# Substitutions in a nanobody designed against an SseB N-terminal domain-containing protein

The target was an SseB protein N-terminal domain-containing protein from Actinomycetes.

Target sequence: MTAAPDVQPAMDAYQAAQGDETYDNVLRLLVKADLLVVIDPDGDGNAPTHIRNGRGERVALAFTDSTRLVAFYEGRAVDVQQRPAADVLALVAKEYDVLIIDAQHPSSFATTPEWIRGVLDEAQ

Starting nanobody, numbered sequentially along the chain: EVQLVESGGGLVQAGGSLRLSCVASGITLNGNSVAWYRQPPGNERDWVATILVREIDYADSVKGRFTVSRDNAKNTLYLQMNSLEPEDTATYYCWDLNRMIWGQGTLVTVSS

Computed backbone of the complex, before any changes:
């Protein structure tokens, strides 16, 4: 299951030629896509699961397809939902410190509430 | 194969300076969120500084004394440490958040 087929080539392009233009293109395409999320069992039923880095930040995790999600969770039974990326981004901007898309994948992409709020404002 | 290798640690007197390097292979550090952490003897790993997107943040205890930079041509993350204090004694690690990998660490000892 591929939730964000147009986002994957943009993430590849950003990794290959890292700069503002390729970064902004990922965000622009992302806001129009869906993401796969694993639901945090300790949340209110709609929050993506997270990890905490060593500074105590809440790092939200999301995935562009099920293959990358399954690779990250390797054999764990998880509750997966497909959500509009705009909804995931809005939640991250309010409740989290960082979002990683496709964690541990070579083309993984990280963003923050400041960048997220910028792209959500432009999309409206 | 993906790895991060720190170097530049050693023994230095209080008030001195050291520059740590973290060389990446098998991944490109440019564009990734990367950080320095440290683990004082007998304690947990503490955050030191992060480059996230285009922002650089520092722990309060090192602001003004430590500077992070990145050399994209050498695929290397640096930590310049000035005005070192005995409390800065620790093993220093680099961390790539995107790939979730740690380096092996480099020991810094600051004598009073």
């Amino acid at each position: 299951m591929t939730a964000a087929p147009d986002v994957q080539p943009a993430m590849d392009a950003y990794q290959a030629a890292q700069g503002d233009e390729t970064y902004d293109n990922v965000l622009r395409l992302l806001v129009k896509a869906d993401l796969l999320v694993v639901i945090d069992p300790d949340g209110d039923g709609n929050a993506p699961t997270h990890i905490r880095n060593g500074r105590g930040e809440r790092v939200a995790l999301a995935f562009t397809d099920s293959t990358r999600l399954v690779a990250f969770y390797e054999g764990r039974a998880v509750d997966v939902q497909q959500r509009p990326a705009a909804d995931v981004l809005a939640l991250v901007a309010k409740e989290y410190d960082v979002l990683i898309i496709d964690a541990q994948h070579p083309s993984s992409f990280a963003t923050t509430p400041e960048w997220i709020r910028g792209v959500l404002d432009e999309a409206q | 194969e993906v790895q991060l290798v720190e170097s530049g640690g050693g023994l230095v007197q209080a008030g001195g300076s050291l520059r740590l390097s973290c060389v990446a292979s098998g991944i490109t550090l440019n564009g990734n969120s990367v950080a320095w952490y440290r683990q004082p003897p007998g304690n947990e790993r503490d955050w030191v500084a992060t480059i996230l997107v285009r922002e650089i943040d520092y722990a309060d205890s090192v602001k003004g004394r430590f500077t992070v930079s990145r050399d994209n041509a050498k695929n290397t993350l640096y930590l310049q440490m000035n005005s070192l204090e005995p409390e800065d004694t620790a093993t220093y690690y680099c961390w790539d958040l995107n790939r979730m990998i740690w380096g092996q660490g480099t020991l810094v000892t600051v004598s009073s």

All structures and binding outcomes reported here were computed predictions, and none was measured experimentally.

## 1. N98F

After N98F in CDR3, predicted affinity for the target was lower. The substitution replaced a small polar amide with an aromatic ring. Neither version could be placed reliably on the target, so no contact explained the decline. The starting design remained the template, the best design so far and the basis for the next step.

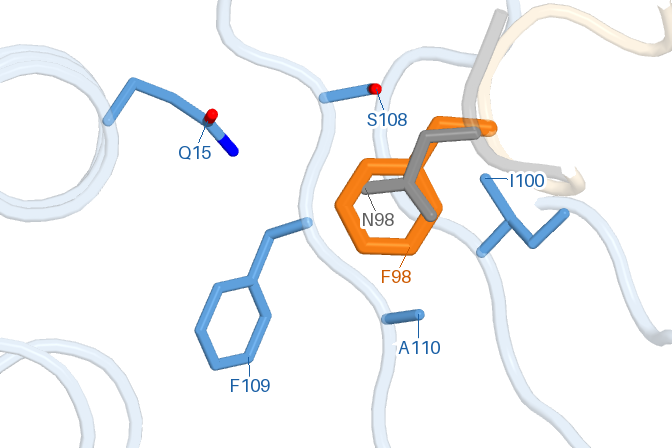
N98F near target Q15, I100, S108, F109 and A110, with the old side chain in gray, the new one in orange and target residues in blue. Throughout, dashed lines are the polar contacts of just the one model drawn; the description keeps to bonds found in a majority of the models.

## 2. R54Y

With R54Y in CDR2, the binder was expected to bind less avidly. Tyrosine removed a positive charge, but the binding mode was uncertain both before and after. The substitution was discarded.

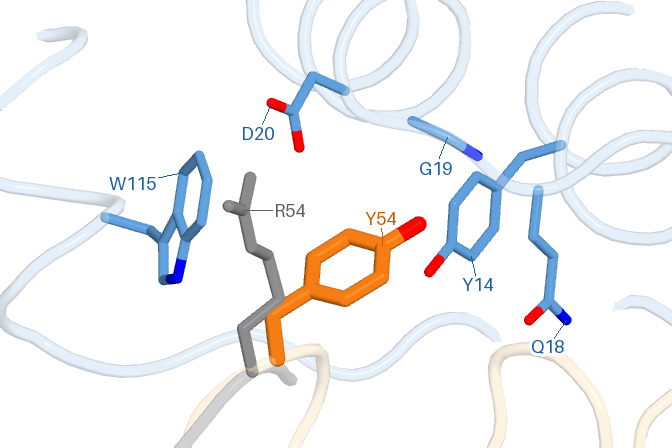
R54Y with target Y14, Q18, G19, D20 and W115.

## 3. M100Y

M100Y in CDR3 counted as a loss for predicted binding. A rigid aromatic side chain replaced a flexible one, and the complex remained too poorly defined to suggest a cause. M100 was retained.

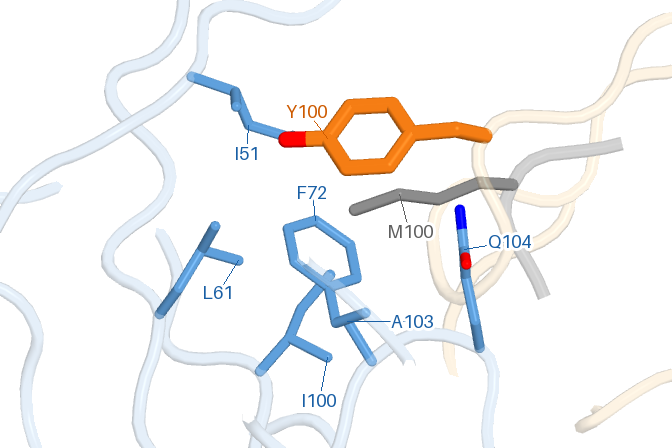
M100Y with target I51, L61, F72, I100, A103 and Q104.

## 4. R54I

The binder bearing R54I was predicted to adhere less well than the template. A branched hydrocarbon, like the earlier aromatic ring, was an unfavorable replacement for this CDR2 arginine, although no trustworthy structure showed why. The template was unchanged.

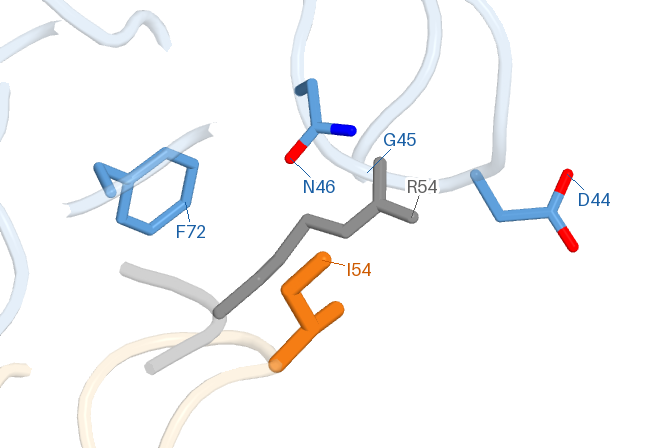
R54I near target D44, G45, N46 and F72, with the old binder laid onto the new pose.

## 5. N32V and R54S

Adopting N32V in CDR1 together with R54S in CDR2 was predicted to weaken the hold on the target. The binder's position was still unresolved, and the effects of removing the amide and removing the charge could not be separated. Both substitutions were dropped.

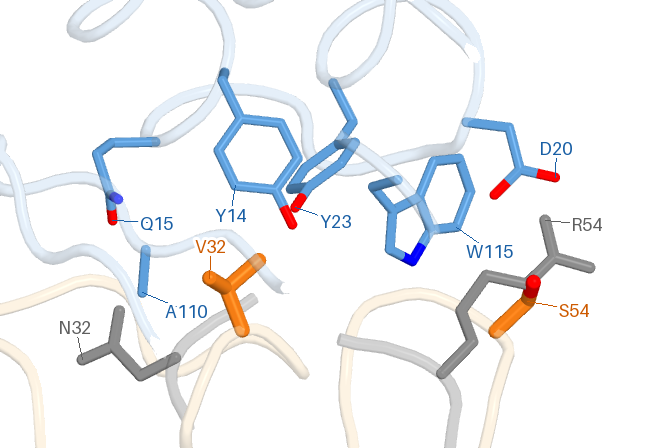
N32V and R54S with target Y14, Q15, D20, Y23, A110 and W115.

## 6. T28L

T28L in CDR1 left computed affinity about the same. Exchanging a small hydroxyl-bearing side chain for a larger hydrophobic one did not settle the binding mode, and it was not carried forward.

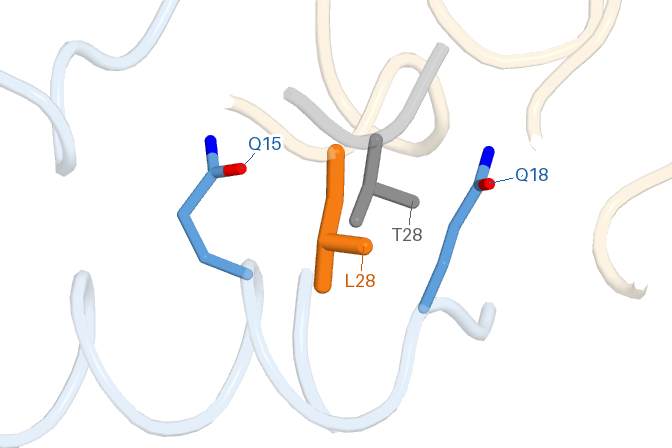
T28L with target Q15 and Q18.

## 7. T28N and R99M

After T28N in CDR1 and R99M in CDR3, predicted affinity was far higher. A well-defined complex emerged for the first time. Binder N28 formed a hydrogen bond to the backbone of Q15 in a target helix, while binder M99 rested against Q104 and H105 in a target loop.

Asparagine can donate a hydrogen bond through its side chain, which leucine could not have done in step 6. Methionine kept much of arginine's reach without a charge that is costly to bury. Either change could have contributed, and neither was tested alone. The pair entered the template.

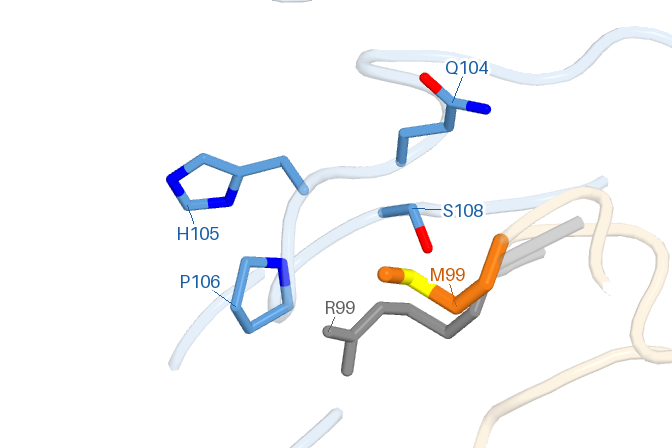
R99M with target Q104, H105, P106 and S108.

## 8. L52S and E55H

With L52S and E55H, both in CDR2, the binder was expected to bind less avidly. Binder L52 had lain against target V98 and T112, and binder E55 had sat near the like-charged target E114. Neither replacement made a persistent contact. Binder V53 also lost its packing against target T111 and W115, although binder R54 gained a salt bridge to target D24.

The loss of nonpolar packing may have outweighed any relief of charge repulsion, but the pairing left this unproven. Neither substitution was kept.

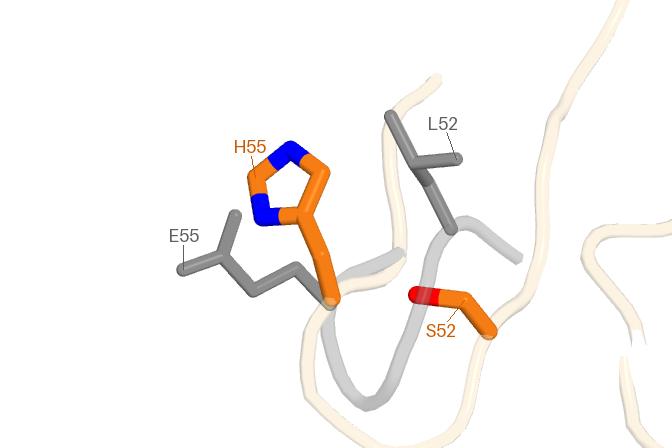
L52S and E55H, with the old binder laid onto the new pose and no target residue close enough to be drawn.

## 9. R54F and M99H

R54F in CDR2 combined with M99H in CDR3 amounted to a large loss for predicted binding. Binder R54 had formed a salt bridge with target D20, whereas F54 packed against target Y14, G19, D20, Y23 and W115. Binder H99 preserved the contacts with target Q104 and H105 and added a hydrogen bond to the H105 backbone.

Elsewhere, the binder's G31 backbone gained a hydrogen bond to target Q18. Binder N28 and N98 lost their hydrogen bonds to target Q15 and S108, respectively, and binder V53 separated from target T111.

Every design lacking R54 had fared worse, which suggested that a positive charge suited this site better than additional packing. A cost from M99H could not be excluded. The template was retained.

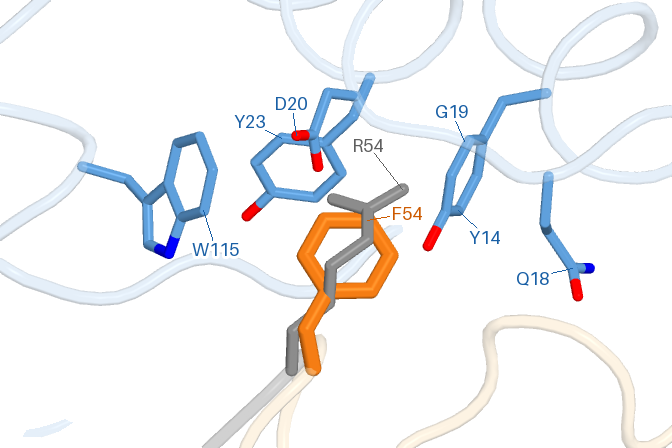
R54F with target Y14, Q18, G19, D20, Y23 and W115.

## 10. D57E

The binder bearing D57E in CDR2 was predicted to adhere about as well as the template. Both acidic residues formed a salt bridge with R55 in a target loop, whose long, flexible side chain presumably accommodated the extra methylene. D57 was kept.

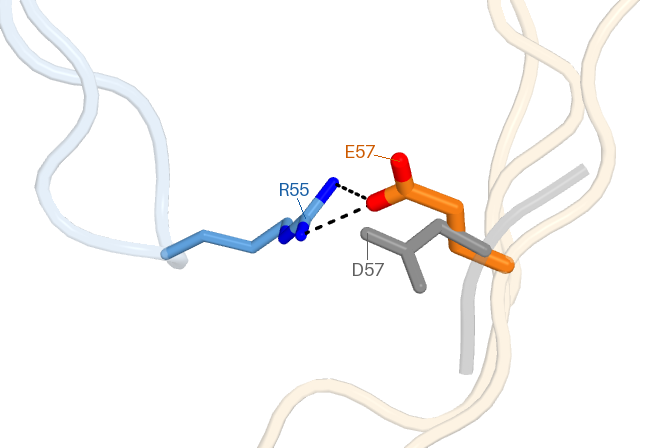
D57E with target R55.

## 11. N30G

Adopting N30G in CDR1 was predicted to tighten the hold on the target. Binder N30 had only grazed target Q18, and G30 made similarly marginal contact with target Y14 and Q18, so the contacts did not explain the gain. Glycine may have allowed the loop a more favorable backbone conformation. N30G was added to the template.

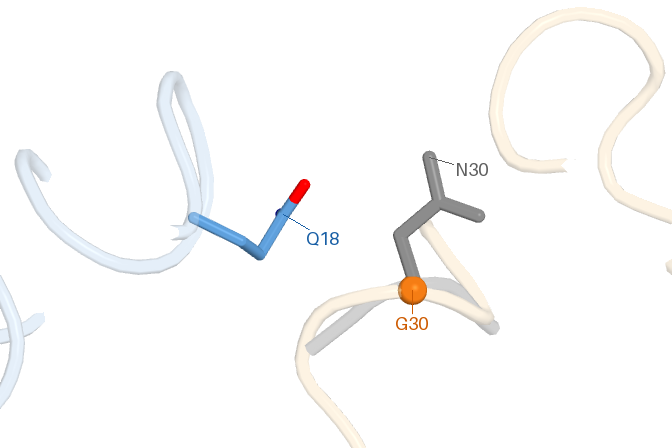
N30G with target Q18.

## 12. N98H

N98H in CDR3 had essentially no effect on computed affinity. Binder N98 had packed against and hydrogen-bonded to target S108, and its backbone had bonded to that of target Q104. H98 kept these interactions, added a hydrogen bond to the S108 backbone and extended its packing to target F109 and A110. The neighboring M99 gained a backbone hydrogen bond to target Q104 but lost contact with target H105.

Histidine, unlike the phenylalanine of step 1, preserved side-chain hydrogen bonding, which might explain why it was tolerated, although the templates differed. N98 was retained.

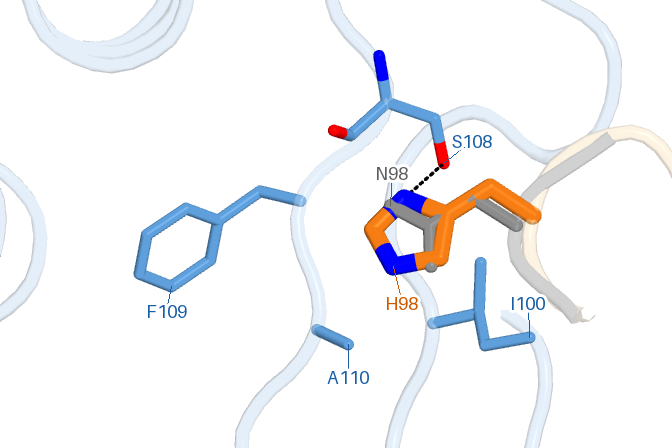
N98H with target I100, S108, F109 and A110.

## 13. V53H

After V53H in CDR2, predicted affinity was higher. Binder V53 had packed against target Y23, T111 and W115. H53 lay against target Y14, G19, Y23 and W115 and formed hydrogen bonds to Y14 and D20. Binder L52 moved off target T112 and onto A110 and T111, and framework N72 gained a hydrogen bond to target Q18.

This helical surface of the target combined aromatic rings with polar groups. The imidazole probably suited it by offering both a flat face for packing and nitrogens for hydrogen bonding, which valine lacks. V53H was carried forward.

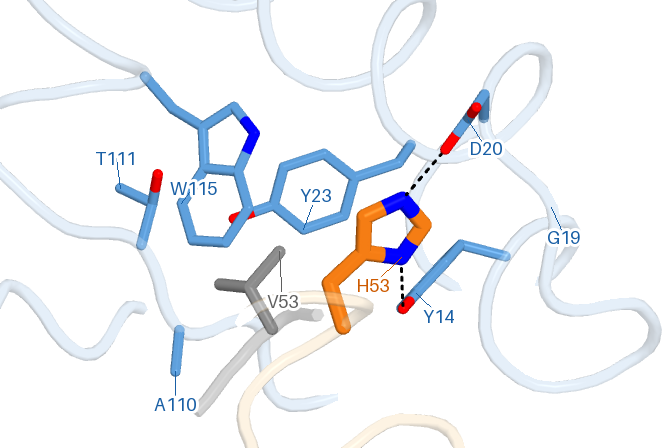
V53H with target Y14, G19, D20, Y23, A110, T111 and W115.

## 14. M99L

With M99L in CDR3, the binder was expected to bind about as avidly as before. Methionine had touched target Q104 and H105, whereas the shorter leucine touched only Q104. The hydrogen bond from binder N28 to the target Q15 backbone also disappeared, suggesting that neither lost interaction was essential in this template. M99 was kept.

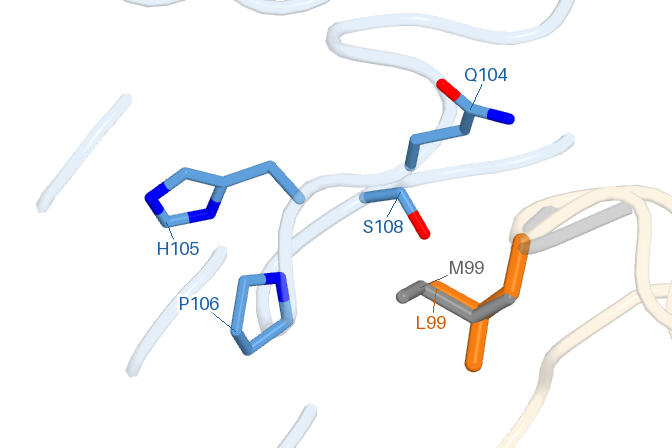
M99L with target Q104, H105, P106 and S108.

## 15. G31L

G31L in CDR1 proved a setback for predicted binding. The glycine backbone had hydrogen-bonded to target Q15. L31 instead packed against target M11, Y14, Q15, S108 and F109 and formed a backbone hydrogen bond with target A110. Binder I27, N28 and N72 gained packing against target P106, Q15 and Q18, respectively, but binder N32 lost its hydrogen bond to Q15.

The broader contact surface evidently did not compensate for disrupting the polar interactions around target Q15, and the added bulk may also have strained the loop. G31 was retained.

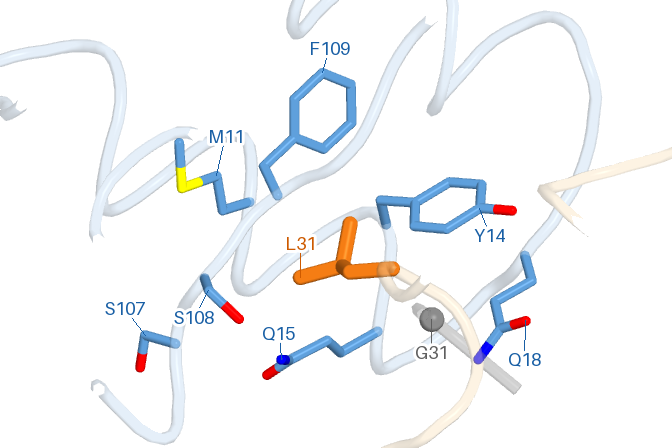
G31L with target M11, Y14, Q15, Q18, S107, S108 and F109.

## 16. M100D

The binder bearing M100D in CDR3 was predicted to adhere less well than the template. Binder M100 had packed against target I51, F72 and Q104, while D100 only brushed Q104. Binder W95 gained contact with target N53.

A short, charged side chain was probably a poor match for this largely hydrophobic patch. Since tyrosine had also fared worse in step 3, albeit without a dependable structure, shape and flexibility may have mattered too. The substitution was discarded.

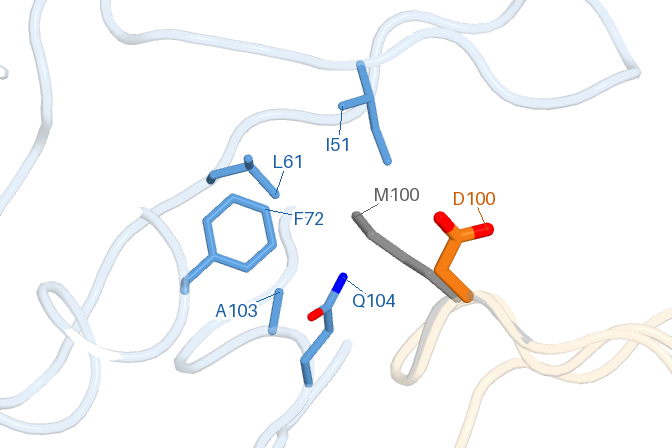
M100D with target I51, L61, F72, A103 and Q104.

## Final design and target preferences

The best design, obtained in step 13, carried T28N, N30G, V53H and R99M. It had a confidently modelled interface and was predicted to bind far better than the starting nanobody.

Final sequence: EVQLVESGGGLVQAGGSLRLSCVASGINLGGNSVAWYRQPPGNERDWVATILHREIDYADSVKGRFTVSRDNAKNTLYLQMNSLEPEDTATYYCWDLNMMIWGQGTLVTVSS

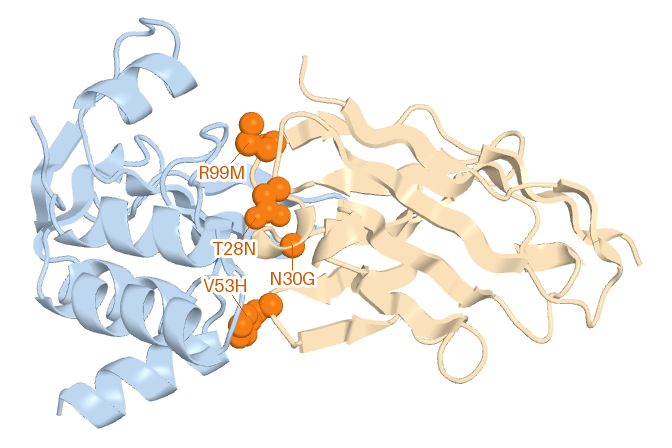
The whole final complex, with the target in pale blue, the binder in pale orange and side chains that differ from the start as orange spheres.

In CDR1, the predictions favored glycine at positions 30 and 31, with N28, the G31 backbone and N32 hydrogen-bonding to target Q15. In CDR2, they favored a polar ring at 53 against target Y14, D20, Y23 and W115, and arginine at 54 opposite target D20. Hydrophobic L52 covered target A110 and T111, and either acidic residue at 57 paired with target R55. Binder E55 packed against target W115 but remained near E114, and its replacement was never tested alone.

In CDR3, the predictions favored a hydrogen-bonding side chain at 98 for target S108, methionine or leucine at 99 beside target Q104, and methionine at 100 against target I51 and F72. Binder L97, against target V59 and I100, was not varied, nor were framework Y37, W47 and N72, which met target G54, R55 and Q18, respectively.

The predictions disfavored replacing binder R54 with an uncharged residue, adding bulk at 31, placing aspartate or tyrosine at 100, and combining L52S with E55H. Additional packing was not favored when it came at the expense of established hydrogen bonds or a salt bridge.